# Fitting a minibinder around an arginine on a transcriptional regulator

An arginine projects from a helix of the target, a DNA binding/transcriptional regulator, offering a charged tip for salt bridges and a hydrocarbon stem for packing. Around it lie threonines, tyrosines and other basic residues. This is the site facing our 91-residue minibinder.

Target sequence: MEVCFLIKSNLPILMAKCRIRTVAELSEKTGISRTTLRTIYYGKGKGVQYQTLLVLCRFFKVGIGEILECELENKSA

Starting binder sequence: SSDEEDEKKFKKIGLKHGSKLAKELEKGKPSKEKIREIVADFSKEVPDVLGKHQKLVDDLLDAVDNYMIIGSESPKSAAKKAKKFIKKVKG

In silico complex, binder last:
């Protein structure tokens, strides 16, 4: 009955699609702090403000589910 | 809380994570997963006490990002920057 959930960050993928090479560059373009962006980029964040997600959604023109995905850790190859 | 309390917290947080980064980056084969964890934890803990230390933290973590993300920084060069960060945090 133990189900492991993971939050997967697609920020690296979105940055690559938009040719944004570094967290520092994204920070300059969005006004979001580097430290906040790093917690999202490296997938280790325990929380993110809704306002931060809205800024990213507007910048990348995507929905919140395209930035963060909830995945069941389980996988048969 | 006071500026003195924030400086004490920053020093503790900075030495903790800066030391972990330097140690891992100096390995013959650094673990990118472990570096990811250290950067994420540091980035989560530091905003409460960042204050005037923004540039110091950014100089270190931009170098680590350059190693981790685009490969323009060697792990040894990033380790040197982590050691420089530690020295500056100590005073």
């Amino acid at each position: 009955m133990e189900v492991c959930f993971l939050i997967k960050s697609n920020l690296p993928i979105l940055m690559a699609k938009c040719r944004i090479r570094t967290v520092a560059e994204l920070s300059e373009k969005t006004g979001i702090s580097r430290t906040t962006l790093r917690t999202i980029y490296y997938g280790k964040g325990k929380g993110v403000q809704y306002q931060t997600l809205l800024v990213l959604c507007r910048f990348f023109k995507v929905g919140i589910g395209e930035i963060l995905e909830c995945e069941l850790e389980n996988k048969s190859a | 809380s006071s500026d003195e309390e924030d400086e004490k917290k920053f020093k503790k947080i900075g030495l903790k994570h800066g030391s972990k980064l330097a140690k891992e980056l100096e390995k013959g084969k650094p673990s990118k997963e472990k570096i990811r964890e250290i950067v994420a934890d540091f980035s989560k803990e530091v905003p409460d006490v960042l204050g005037k230390h923004q540039k110091l933290v950014d100089d270190l973590l931009d170098a680590v990002d350059n190693y981790m993300i685009i490969g323009s920084e060697s792990p040894k060069s990033a380790a040197k920057k982590a050691k420089k960060f530690i020295k500056k945090v100590k005073g």

Every structure and binding outcome here is computed, not measured.

The arginine is target R38. On the binder's third helix, D58 and D62 form salt bridges with it and with target R34, while D65 pairs with R38 and hydrogen-bonds to target Y42. Farther along, I69 meets target Y41, and I70 meets target R21 and T22. The binder's second helix lies against target Y42, K44 and K46.

Each trial alters the template, meaning the best design so far. Residues belong to the binder unless identified as the target's.

## A40S, S43D and D65A

Is the variant with A40S, S43D and D65A predicted to improve on the template? No, it is a step backward, with no reliable bound arrangement.

Alanine cannot keep D65's salt bridge to target R38 or its hydrogen bond to target Y42. On the second helix, A40S adds a hydroxyl beside target K44, and S43D charges a position grazing target T35, R38 and T39. Losing D65 is a plausible cause, though the three effects cannot be separated.

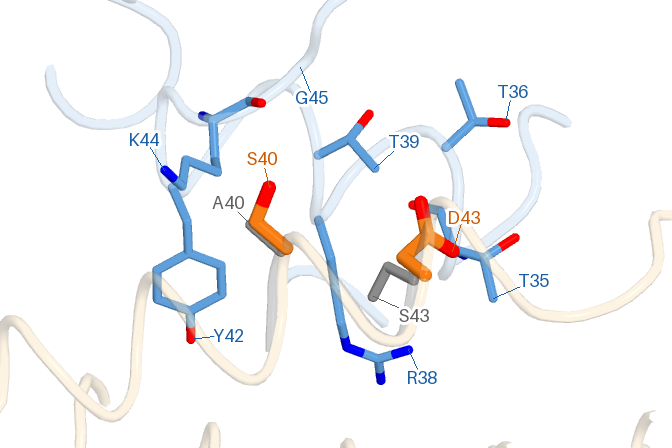
S43D and A40S are overlaid on the template's pose near target R38, T39 and K44, with old side chains gray, new ones orange and target residues blue. Here and below, any dashes link polar atoms that lie close in one sampled model; the text counts only contacts that most of the models share.

## K44T, L61F and I69T

What affinity change is expected from K44T, L61F and I69T? A large decrease, with the binder's placement uncertain.

K44T removes a like charge near target K46, which should be welcome. However, L61F brings a rigid ring to target R38, and I69T offers target Y41 less nonpolar surface. Either may outweigh the electrostatic relief.

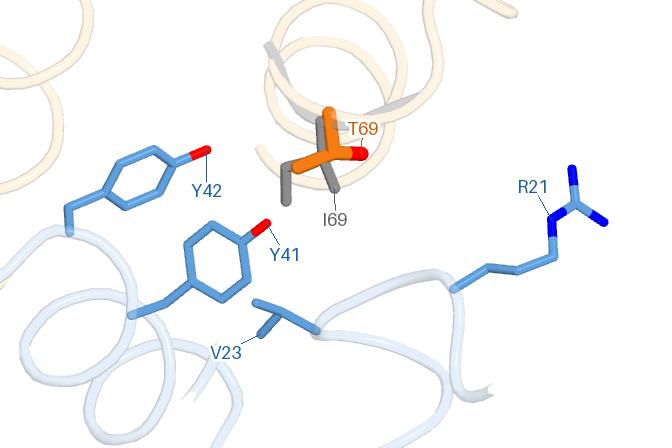
I69T is shown with target R21, V23, Y41 and Y42.

## R36W, D41K, K44Y and D58Q

Do R36W, D41K, K44Y and D58Q make a stronger predicted binder? No, a much weaker one that fails to dock convincingly.

D58Q gives up salt bridges to target R34 and R38, while D41K puts a positive charge near target K44. Both seem ill suited to a basic surface. The new aromatic rings must also find room beside target Y42 and K46.

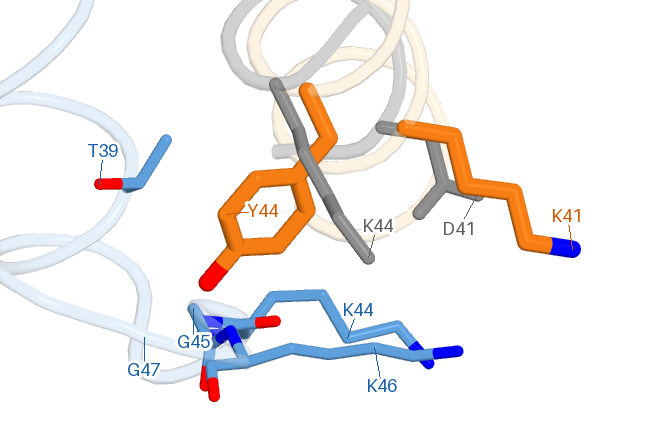
K44Y and D41K are overlaid on the template's pose near target K44 and K46.

## R36K, S43M, V46M and D58G

Suppose R36K, S43M, V46M and D58G are present: is the binder expected to be poorer? Yes, far poorer, with no dependable pose.

Glycine removes D58's salt bridges and may loosen the third helix. The methionines add bulk where smaller residues skim target T35, and R36K changes the side chain resting on target Y42.

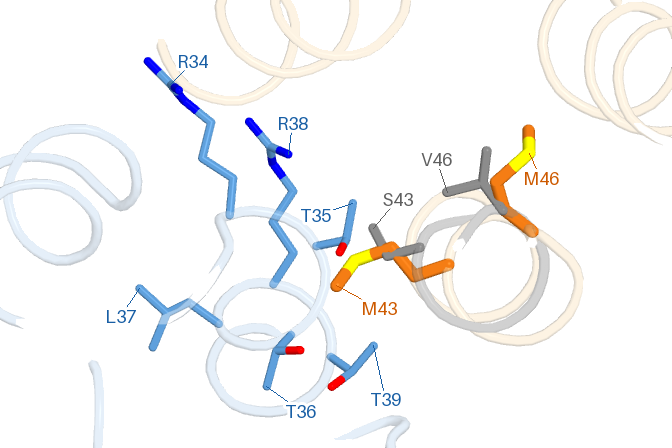
S43M and V46M are overlaid on the template's pose near target T35, R38 and T39.

## R36V, K44A and D62E

Are R36V, K44A and D62E a predicted improvement? No, they are a long step backward, leaving the docking unresolved.

Valine and alanine shorten the side chains that reach target Y42 and K46. D62E keeps its charge but extends it by a carbon, possibly misaligning the salt bridges with target R34 and R38.

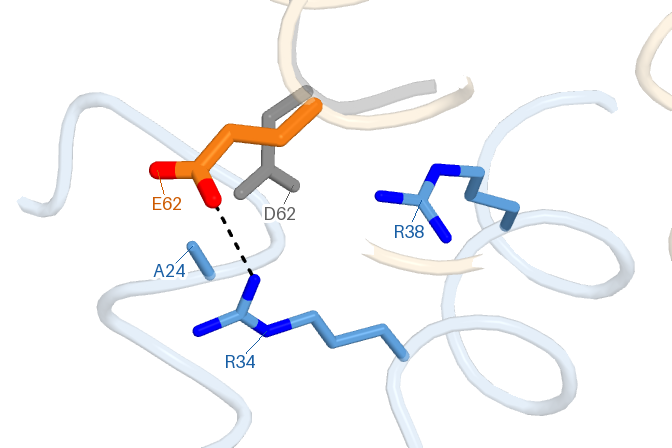
D62E is shown with target A24, R34 and R38.

## K44S, L50I, L61Q and I69M

How is affinity expected to change with K44S, L50I, L61Q and I69M? It increases, and this variant becomes the template.

The binder's K44 sits close to the like charge of target K46, whereas neutral S44 rests against target K44. Q61 keeps leucine's contact with target R38, flexible M69 keeps isoleucine's with target Y41, and loop residue I50 now brushes target T35. Elsewhere, S43 settles against target R38, while D65 loses its packing there and its hydrogen bond to target Y42.

Reduced repulsion may contribute, but earlier losing variants also remove K44, so its removal does not guarantee a gain.

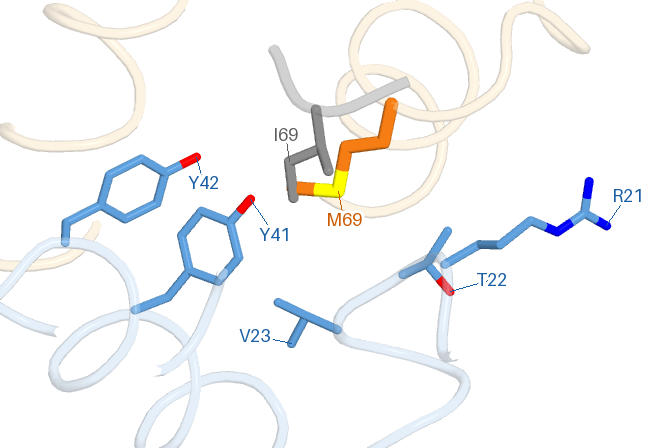
I69M is shown with target T22, V23, Y41 and Y42.

## A40S and P47D

Is the variant with A40S and P47D modelled as a stronger binder? No, it is much weaker and cannot be placed reliably.

In this template, A40 touches target Y42 and P47 touches target T35. Both replacements make these second-helix contacts more polar, which may be costly if the new groups shed water without finding partners.

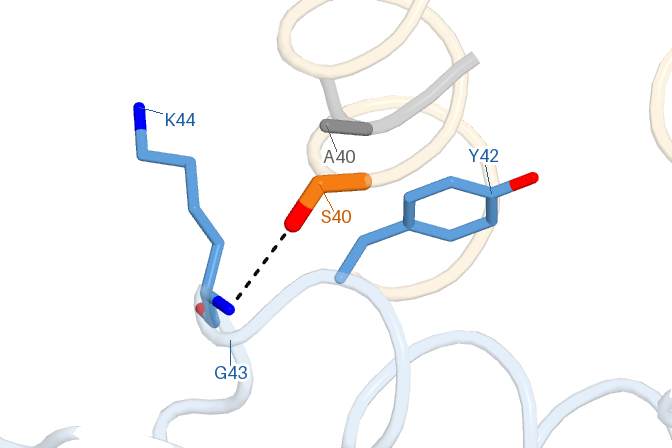
A40S is shown with target Y42, G43 and K44.

## V39W, S44Q, D58E and I70Q

With V39W, S44Q, D58E and I70Q, would predicted binding suffer? Yes, severely, and no clear pose emerges.

Tryptophan may crowd target Y42 where valine fits, and I70Q makes the contact with target R21 and T22 polar. S44Q and D58E lengthen side chains that already reach target K44 and R34, respectively.

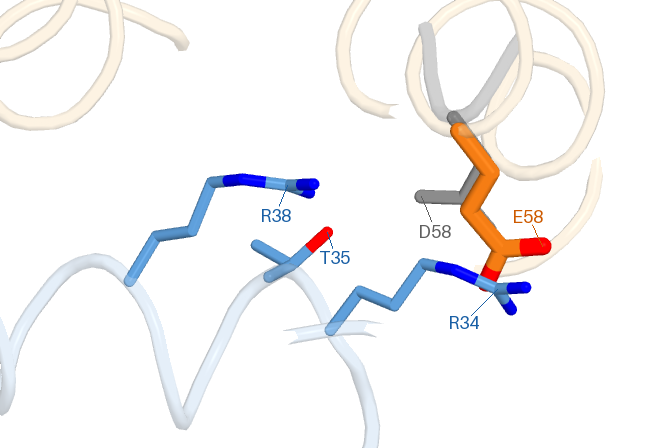
D58E is overlaid on the template's pose near target R34, T35 and R38.

## Q61E, N66Y and I70A

Do the predictions favor Q61E, N66Y and I70A over the template? No, the variant falls far behind, its placement doubtful.

An acid beside target R38 looks attractive, but Q61E also adds charge to an already acidic helix face. Meanwhile, I70A removes most of the side chain lying on target R21 and T22, and N66Y adds a large ring where asparagine just reaches that threonine.

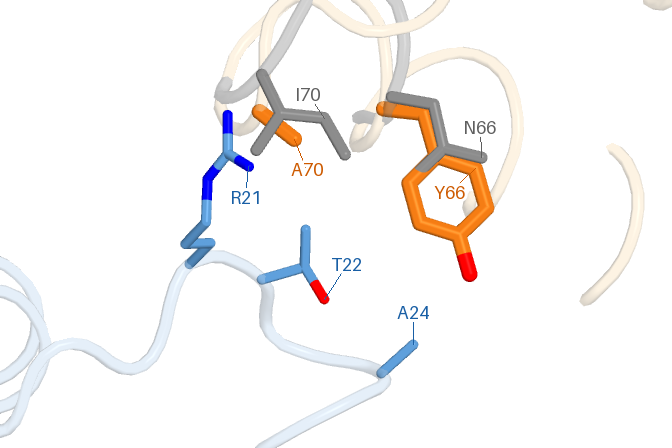
I70A and N66Y are shown with target R21, T22 and A24.

## S44D and D62Q

What is the expected effect of S44D and D62Q on affinity? A steep decrease, without a trustworthy pose.

Neutral glutamine cannot preserve D62's salt bridges to target R34 and R38. S44D adds an acid near target K44, leaving net charge unchanged, so the location of a charge appears to matter.

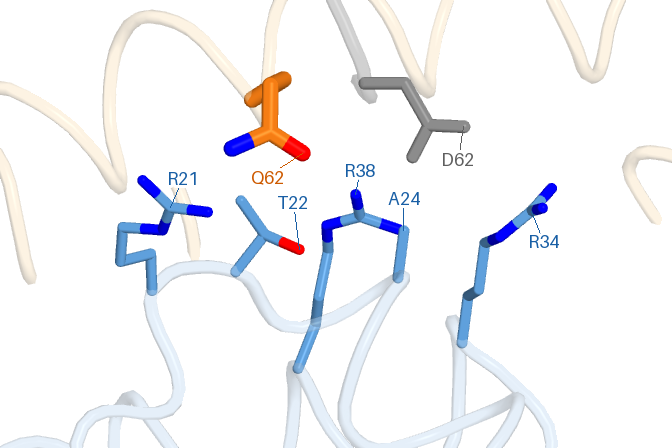
D62Q is shown with target A24, R34 and R38.

## R36Y, A40S, Q61N and D62E

Is binding computed to be stronger with R36Y, A40S, Q61N and D62E? No, it is far weaker, and the complex is poorly defined.

R36 and A40 both lean on target Y42, while Q61 and D62 both engage target R38. Shortening the amide and lengthening the acid preserve their chemistry, but may spoil their reach.

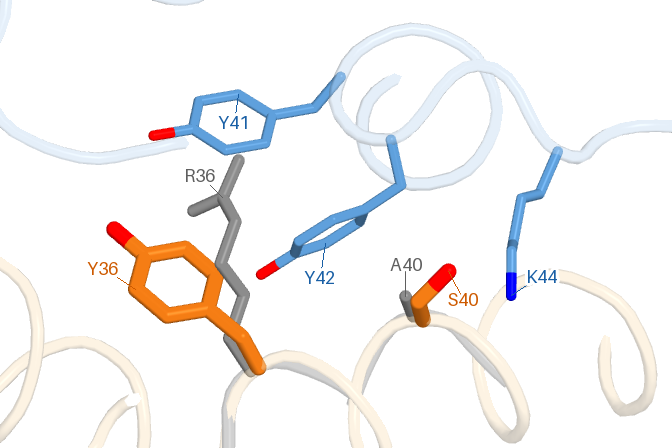
R36Y and A40S are overlaid on the template's pose near target Y41, Y42 and K44.

## Q61R, M69L and I70L

Suppose the template carries Q61R, M69L and I70L: is it a poorer predicted binder? Yes, by a wide margin, with no settled pose.

Q61R puts a like charge beside target R38. The leucines remain hydrophobic, but their branching changes the shapes presented to target Y41, R21 and T22. Repulsion, poor fit or both could be responsible.

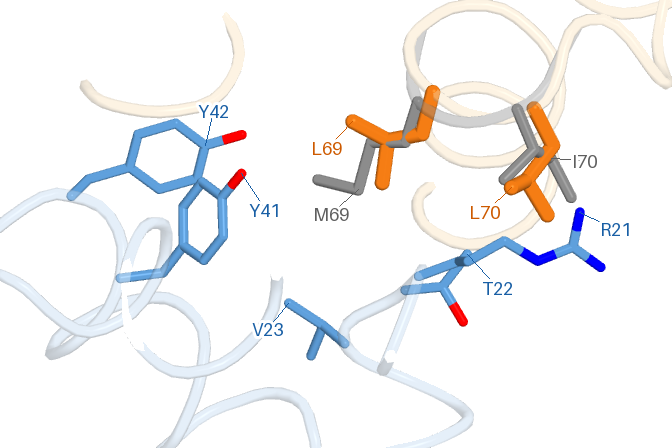
M69L and I70L are overlaid on the template's pose near target R21, T22 and Y41.

## A40Y and Q61Y

Are A40Y and Q61Y expected to improve the template? No, they are a major setback, and docking becomes uncertain.

One ring replaces a methyl group against target Y42, and the other replaces a flexible amide against target R38. These positions may lack room for tyrosine.

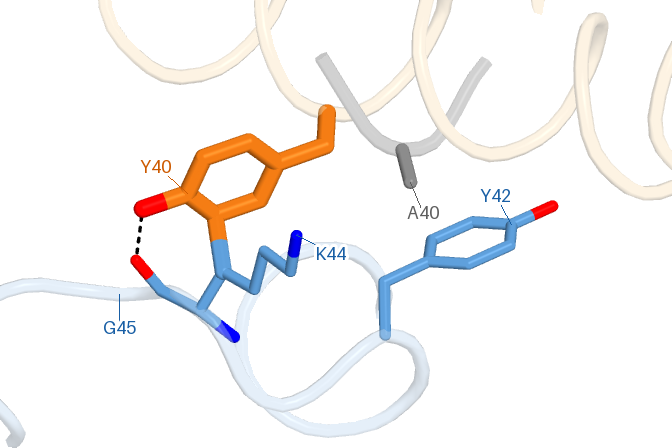
A40Y is shown with target Y42, K44 and G45.

## A40W, S44K, D58Q and I70D

What happens to predicted affinity with A40W, S44K, D58Q and I70D? It drops sharply, with no credible placement.

Several possible costs coincide: bulk against target Y42, positive charge beside target K44, a lost salt bridge to target R34, and less nonpolar surface for target R21 and T22.

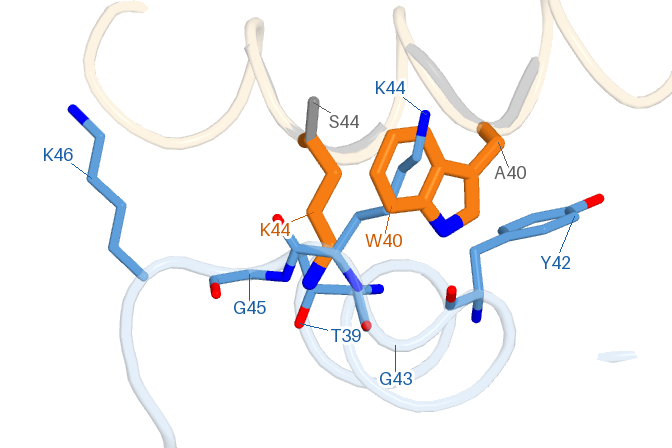
A40W and S44K are overlaid on the template's pose near target Y42, K44 and K46.

## S43L, Q61S and M69T

Do S43L, Q61S and M69T strengthen modelled binding? No, they weaken it greatly, leaving the pose in doubt.

S43 and Q61 both touch target R38, so enlarging one and shrinking the other probably reshapes its seat. Short, polar threonine may also cover target Y41 less well than methionine does.

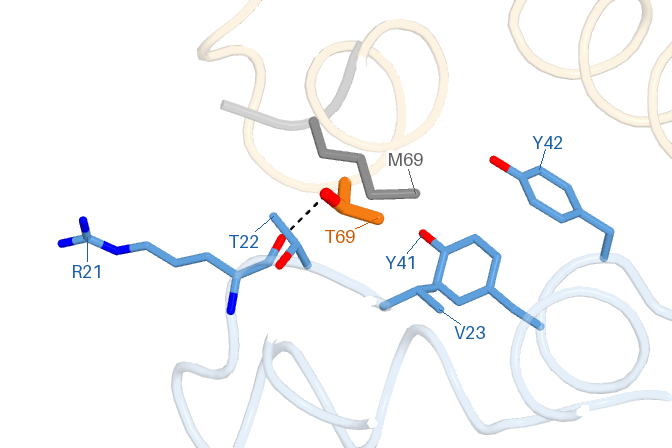
M69T is shown with target T22, V23, Y41 and Y42.

## P47L and L60F

Would P47L and L60F make a poorer predicted binder? No, a better one, which becomes the template.

L47 keeps proline's contact with target T35, and leucine generally suits a helix better. Position 60, on the third helix, has no consistent target contact before or after. Elsewhere, M69 gains contacts with target T22 and V23, while S44 leaves target K44. The binder may be seated a little differently, through either replacement or both.

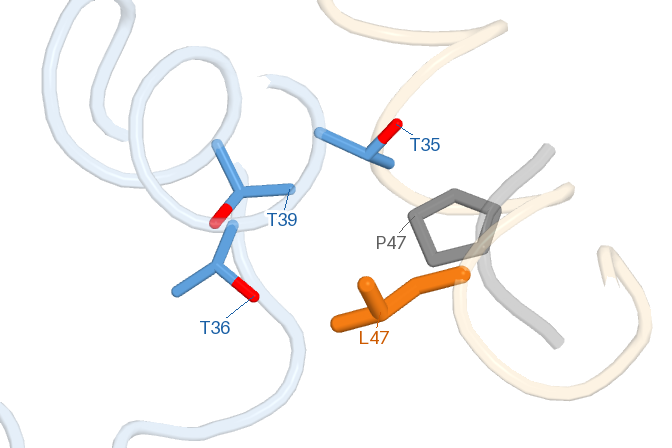
P47L is shown with target T35, T36 and T39.

## A40I and L47V

Is the variant with A40I and L47V a predicted advance? No, it is a large step backward.

I40 touches target Y42 as well as target K44, and V39 gains contact with target R38. However, the shorter V47 loses target T35, and D41 loses the salt bridge it makes with target K44 in this template. The added packing apparently fails to compensate.

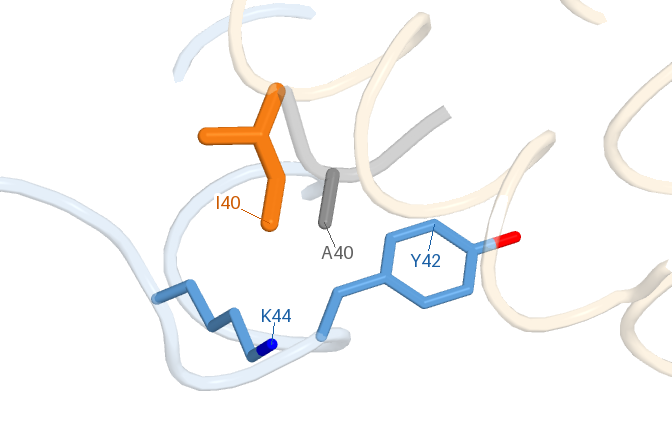
A40I is shown with target Y42 and K44.

## D41H and M69V

What affinity change is computed for D41H and M69V? A large decrease, with no well-defined complex.

Histidine removes the second-helix acid paired with target K44. Valine is probably too short to span target T22, V23, Y41 and Y42 as M69 does.

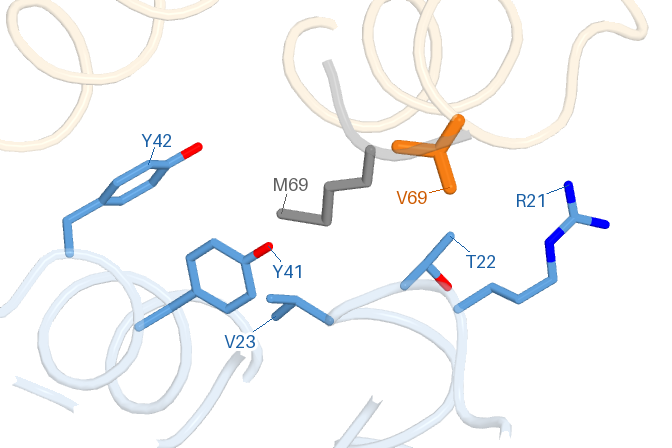
M69V is shown with target T22, V23, Y41 and Y42.

## D6R, V46L and D48P

Is the variant with D6R, V46L and D48P predicted to bind more strongly? Yes, and all three replacements are kept.

Neither position 6, on the first helix, nor position 48, in a loop, contacts the target consistently before or after. L46, like valine, only grazes target T35. These contacts do not explain the gain, which may be indirect: L47 now reaches target T39, and D65 recovers its hydrogen bond to target Y42.

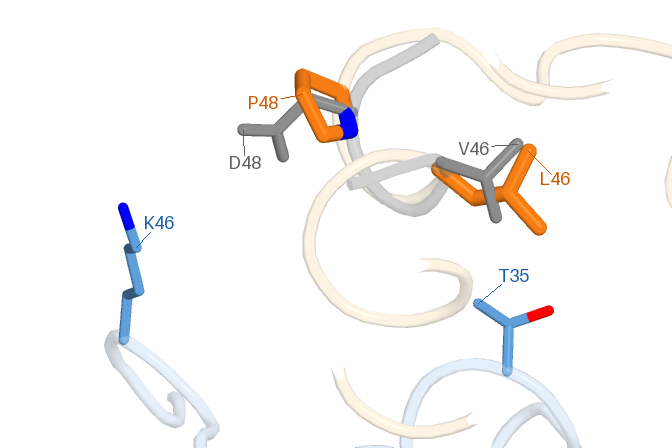
V46L and D48P are shown with target T35 and K46.

## What this target asks of a binder

The best design carries D6R, K44S, V46L, P47L, D48P, L50I, L60F, L61Q and I69M. It is predicted to bind far better than the start, and its interface is modelled with confidence.

Final binder sequence: SSDEEREKKFKKIGLKHGSKLAKELEKGKPSKEKIREIVADFSSELLPVIGKHQKLVDDFQDAVDNYMMIGSESPKSAAKKAKKFIKKVKG

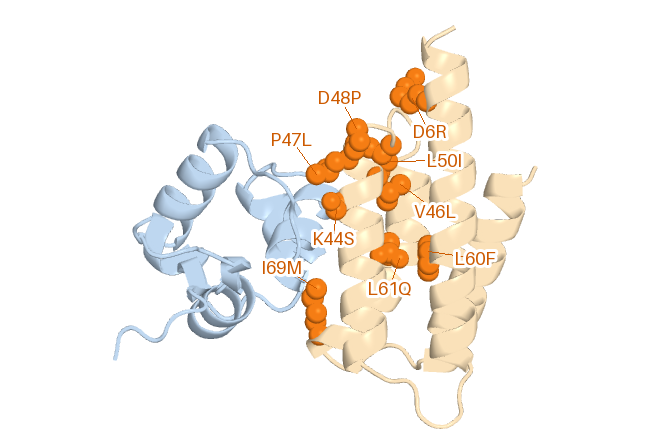
The final complex shows the target in pale blue and the binder in pale orange, with side chains that differ from the start as orange spheres.

Because every trial combines replacements, preferences at single positions remain inferences. The predictions favor aspartates at 58 and 62 to pair with target R34 and R38, and at 65 to link target R38 and Y42. Every variant that alters one loses ground, even with glutamate. A small serine at 43 and a neutral glutamine at 61 complete the setting for target R38.

Around this charged center, the predictions favor closely fitted packing. R36, V39, a small A40 and M68 surround target Y42, while leucine at 47 covers target T35, T36 and T39. Long, flexible methionine at 69 spans target T22, V23, Y41 and Y42, and isoleucine at 70 rests on target R21 and T22.

The predictions argue against disturbing those aspartates, replacing R36 or I70, enlarging positions 39, 40 or 43, shortening 47 or 69 to valine, and placing positive charge at 41, 44 or 61, beside the target's own basic residues.